# Mutating a minibinder against an antibiotic biosynthesis monooxygenase

The target was an antibiotic biosynthesis monooxygenase from a Nitrospinota bacterium, possibly one domain of the full protein. Its binding site spanned helices, strands and loops, mixing hydrophobic side chains with polar and charged ones.

Target sequence: MYIVMNRFQVAEGREGEFEEIWRTRDSYLKEVDGFREFNLLRGEGGDFISHTIWESKSAFEGWVGSDAFHKAHSRASETPPDIFAGPAKVSMYDVLMTQTK

Starting binder, 92 residues: GLKELEKFLMKLSQKELTKLGKEFMEYYKENEDAEEEELEEMEEIAEVFMKVFSKVLQKKVKNGDKVSDEFLEFVVEFFFFFGQQKQKRKNQ

The binder met the target through its third and fourth helices and the loop between them. All structures and binding changes described here were predicted by computation, not observed in an experiment. Each round mutated the best design so far, called the parent sequence, and its mutations were carried forward only if predicted binding improved.

## Round 1: K60N and L72M

Together, K60N and L72M lowered predicted affinity. In helix 3, binder Lys60 had formed a hydrogen bond to target Ser58 and a salt bridge with Glu61; the shorter, neutral asparagine kept neither. In helix 4, Met72 retained the leucine's contacts with target Phe60, Glu61, Val64 and Met92 but lost Lys57. Either mutation could have been responsible.

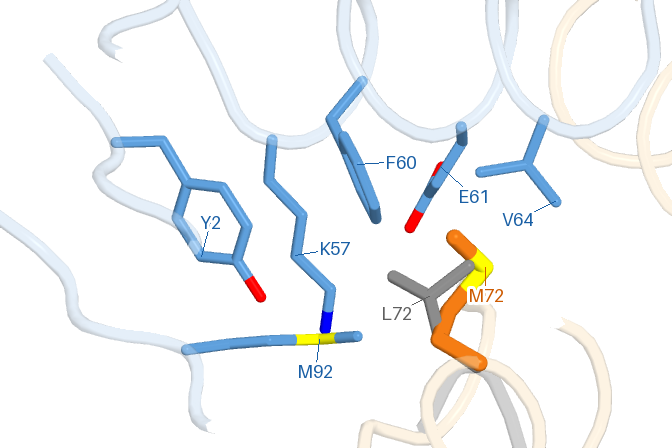
L72M near target Lys57, Phe60, Val64 and Met92, with the old side chain gray, the new one orange and target residues blue. Here and below, any dashes link polar atoms that lie close in one sampled model; a bond that most other predictions lack is treated as absent in the text.

## Round 2: E73W and Q87K

Helix 4 received E73W and Q87K, and the computed outcome was a decline in binding. Trp73 added target Ser91 to the existing Met92 contact. Lys87 hydrogen-bonded to target Ser77, which the glutamine had only rested against, and reached Pro81. These gains did not explain the decline.

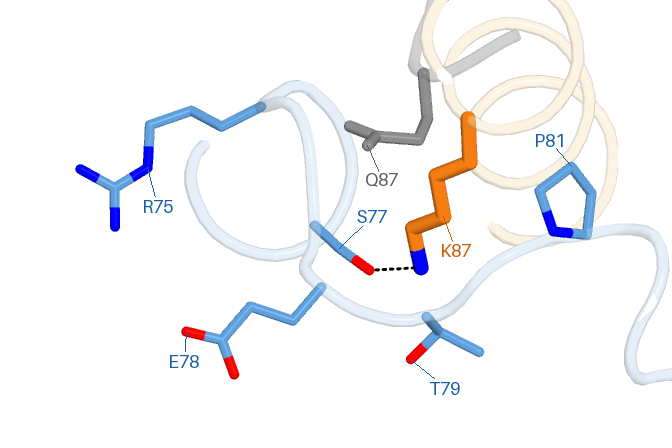
Q87K beside target Ser77 and Pro81.

## Round 3: L72Y and F80L

With L72Y and F80L in place, the binder was predicted to fall far short of the parent sequence. It could not be placed reliably on the target, leaving its new contacts unknown. Tyrosine may have crowded the leucine's space, or Leu80 may have poorly replaced the ring that lay against target Phe8, Phe84 and Ala88.

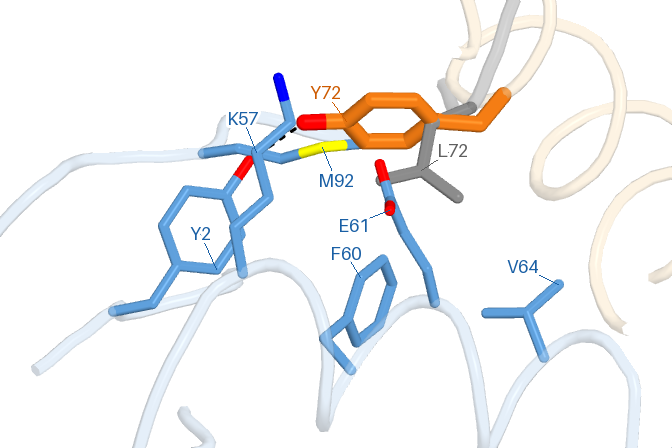
L72Y with target Phe60, Val64 and Met92.

## Round 4: F80Y, Q84E and Q87R

The combination of F80Y, Q84E and Q87R reduced modelled affinity. Binder Tyr80 traded hydrophobic contacts for a hydrogen bond to target Asn6, and binder Glu84 lost the glutamine's contact with target Phe84. Arg87 bonded to the target backbone at Ala76, Ser77 and Thr79, apparently without making up for the lost packing.

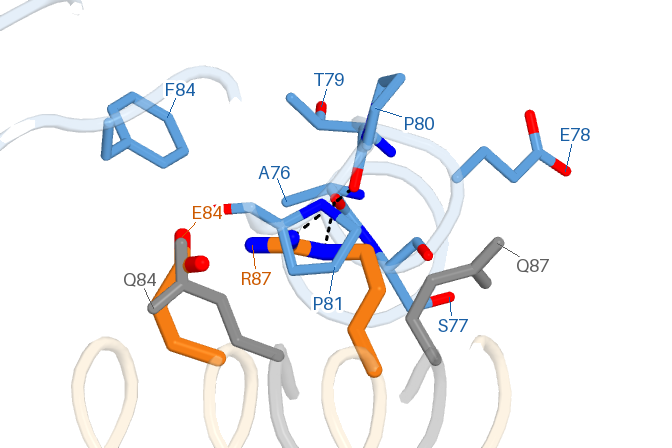
Q87R and Q84E near target Ala76, Ser77, Thr79 and Phe84.

## Round 5: K60R, F80V and Q84F

The binder took K60R, F80V and Q84F, with essentially no change in predicted binding. Arg60 lost the lysine's polar contacts, and Val80 only grazed target His73 and Ala88. The new ring at binder position 84 lay against target Thr79 and Phe84, perhaps compensating for the ring removed one helical turn away.

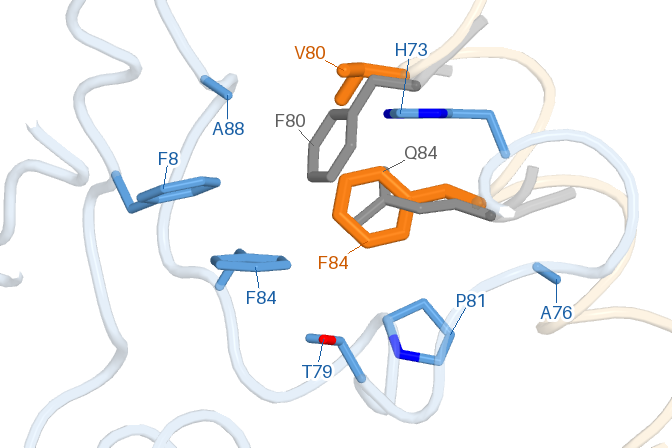
F80V and Q84F among target His73, Thr79, Phe84 and Ala88.

## Round 6: V76T

Carrying V76T, the binder was expected to underperform the parent sequence. Val76, in helix 4, had nestled against target Phe60, Val64 and Val90, whereas threonine kept only Val90. Binder Val67 and Phe79 also lost contact with target Glu61 and His73, respectively. Threonine swaps a methyl for a hydroxyl at nearly constant size, so this lone mutation suggested that the patch disfavored polarity.

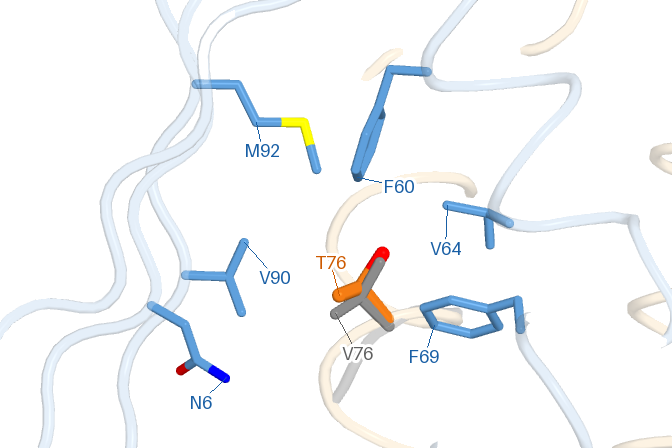
V76T facing target Phe60, Val64 and Val90.

## Round 7: K60R, S68V and D69E

K60R, S68V and D69E left computed affinity about the same. Neither Arg60 nor the loop's Val68 held a steady contact. Binder Glu69 touched target Met92 in place of the aspartate's salt bridge with Lys57. The original salt bridges therefore seemed dispensable, at least in this combination.

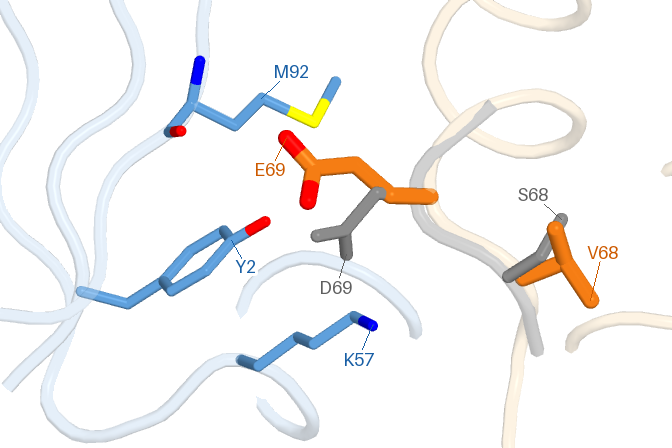
D69E and S68V near target Lys57 and Met92.

## Round 8: S54K and L57Q

Helix 3 received S54K and L57Q, and predicted binding declined. Lys54 gained a salt bridge with target Asp67, but Gln57 lost the leucine's contact with target Glu61, and binder Val76 parted from target Val64. Looser packing may have outweighed the new charge pair.

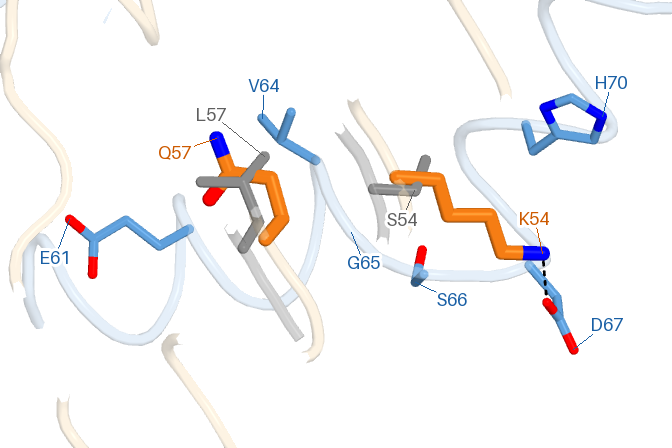
L57Q and S54K alongside target Glu61, Val64, Gly65 and Asp67.

## Round 9: L72V, E73D and Q87V

With L72V, E73D and Q87V, modelled binding dropped far below that of the parent sequence. No dependable arrangement of the complex emerged. Each mutation shortened a contacting side chain in helix 4, so lost reach was a possible cause, as was the weaker helix preference of valine and aspartate.

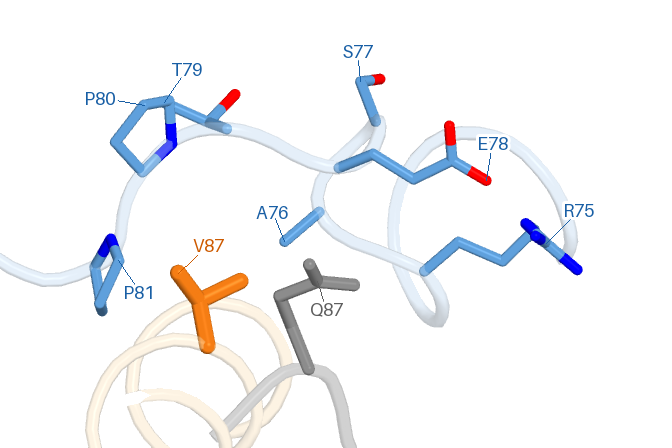
Q87V with target Ser77 and Pro81.

## Round 10: E47Y, L72M and Q84L

E47Y, L72M and Q84L lowered predicted affinity. In the parent sequence, Glu47 had only brushed target His70, while Leu72 and Gln84 lay against hydrophobic parts of the site. The mutant's placement was too uncertain to explain the loss.

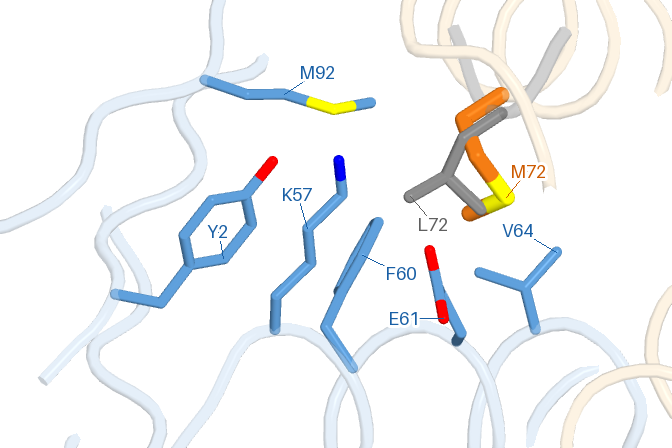
L72M with target Phe60, Glu61, Val64 and Met92.

## Round 11: D69E and E73W

The binder was given D69E and E73W, and the result was weaker computed binding. Glu69 gave up the salt bridge with target Lys57 and sat near target Asp94, where like charges may have repelled. Trp73 again touched target Ser91 and Met92. Both designs containing it fared worse, although neither isolated its effect.

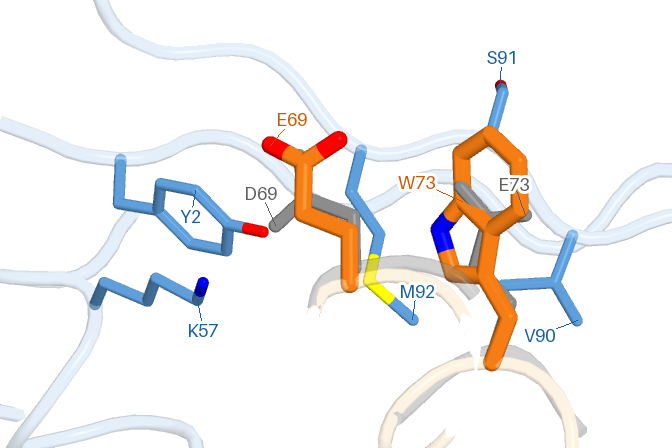
E73W and D69E near target Lys57, Ser91 and Met92.

## Round 12: E73R

With E73R in place, the binder was predicted to outbind the parent sequence. The glutamate had leaned on target Met92; arginine instead lay against target Val90 and hydrogen-bonded to its backbone, as did binder Glu77. Arginine's long side chain can donate hydrogen bonds to a backbone carbonyl, which probably suited this strand. E73R was carried forward.

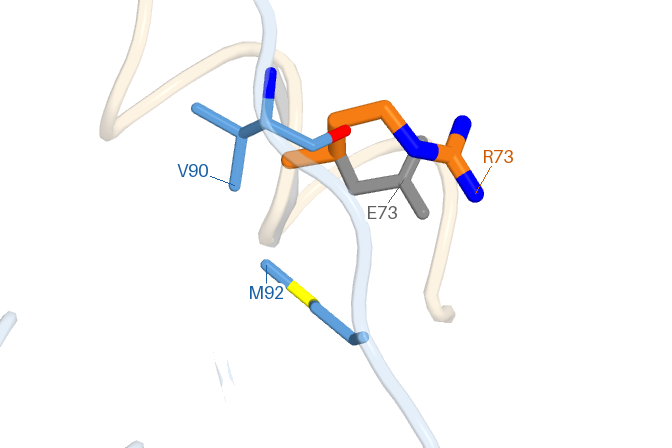
E73R beside target Val90 and Met92.

## Round 13: L72D and Q84E

L72D and Q84E sharply reduced modelled affinity. No trustworthy bound structure resulted. Burying a charge where leucine had met target Phe60, Val64 and Met92 would probably be costly, though Q84E may also have contributed.

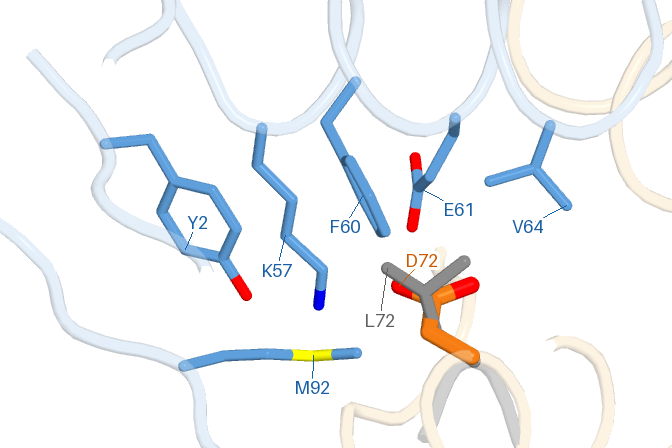
L72D with target Phe60, Val64 and Met92.

## Round 14: G83N

Helix 4 received G83N, and predicted binding was about unchanged. Like the glycine, asparagine only skimmed target His73 and Ser77. Gains elsewhere, including a hydrogen bond from binder Gln87 to the backbone of target Ser77, brought no clear benefit, and glycine stayed.

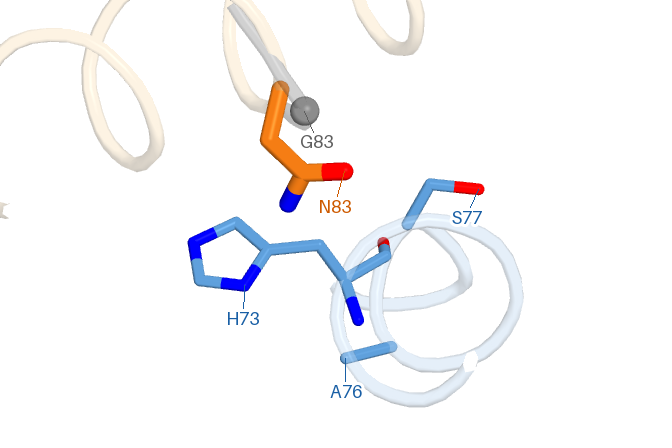
G83N near target His73 and Ser77.

## Round 15: R73M, F79R and F80P

Bearing R73M, F79R and F80P, the binder was expected to bind far more weakly than the parent sequence. Binder positions 73 and 77 lost their hydrogen bonds to target Val90, Arg79 lost target Phe69, and Pro80 lost target Asn6 and Phe8. Proline, lacking a backbone amide hydrogen, may also have disrupted helix 4.

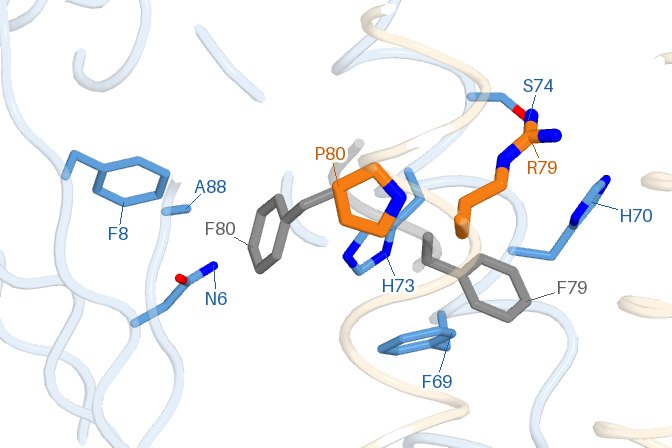
F79R and F80P among target Asn6, Phe8, Phe69 and His73.

## Round 16: F79Y and Q84R

F79Y and Q84R raised predicted affinity. Tyr79 preserved the ring's contacts with target Phe69, His70 and His73. Binder Arg84 stayed against target Phe84 and added a hydrogen bond to the backbone of target Gly86, while binder Ser54 gained one to target Gly65. Adding bonds without sacrificing packing plausibly helped, and both mutations were kept.

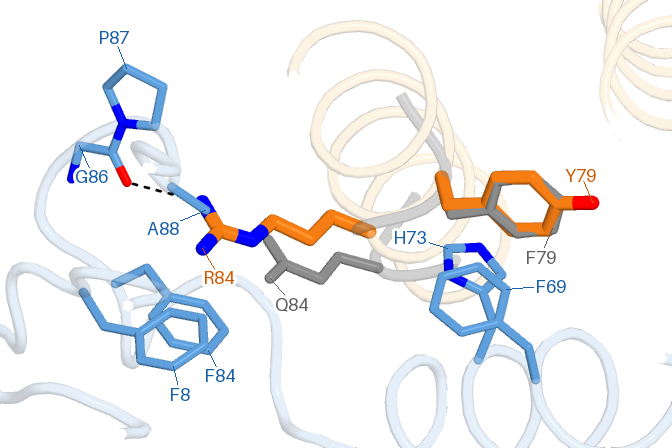
F79Y and Q84R with target Phe69, His73, Phe84 and Gly86.

## Round 17: F82I, G83A and K86R

The binder received F82I, G83A and K86R, and the computed outcome was improved binding. Ala83 settled against target Ser77, their backbones sharing a hydrogen bond. Where lysine had found no steady partner, Arg86 bonded to the backbone of target Ser74 and touched Ala76. Binder position 82 made no lasting target contact before or after. The new loop contacts may have helped, as may alanine's greater helix preference over glycine. All three mutations were kept.

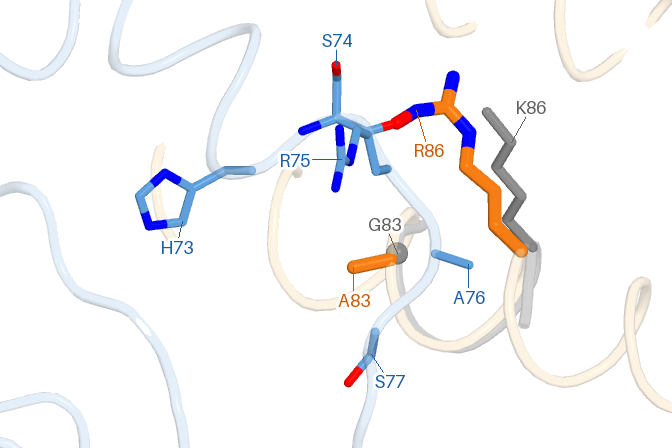
K86R and G83A beside target Ser74, Ala76 and Ser77.

## The final design

The best design carried E73R, F79Y, F82I, G83A, Q84R and K86R. Its interface was modelled with confidence, and its predicted binding was far better than at the start.

Final sequence: GLKELEKFLMKLSQKELTKLGKEFMEYYKENEDAEEEELEEMEEIAEVFMKVFSKVLQKKVKNGDKVSDEFLRFVVEFYFFIARQRQKRKNQ

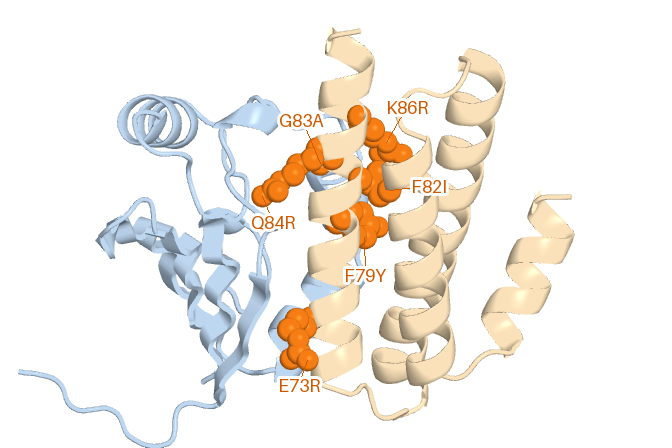
The final complex, with the target pale blue, the binder pale orange and side chains that differ from the start as orange spheres.

## What this target wanted

The predictions favored a hydrophobic center on helix 4: binder Leu72 and Val76 against target Phe60 and Val64, an aromatic ring at binder position 79 against target Phe69, His70 and His73, and binder Phe80 against target Phe8 and Ala88. Around it, they favored arginines at binder positions 73, 84 and 86, reaching toward target Val90, Gly86 and Ser74, with a small alanine at 83 beside target Ser77. Of the retained mutations, only E73R was tested alone. The salt bridges from binder Lys60 and Asp69 survived but seemed less important.

The predictions disfavored polar threonine at binder position 76 and every design that replaced Leu72, although those always carried other mutations. Combinations placing tryptophan at 73, proline at 80 or glutamate at 84 also fared poorly. Overall, new polar contacts tended to improve predicted binding only when the hydrophobic packing stayed intact.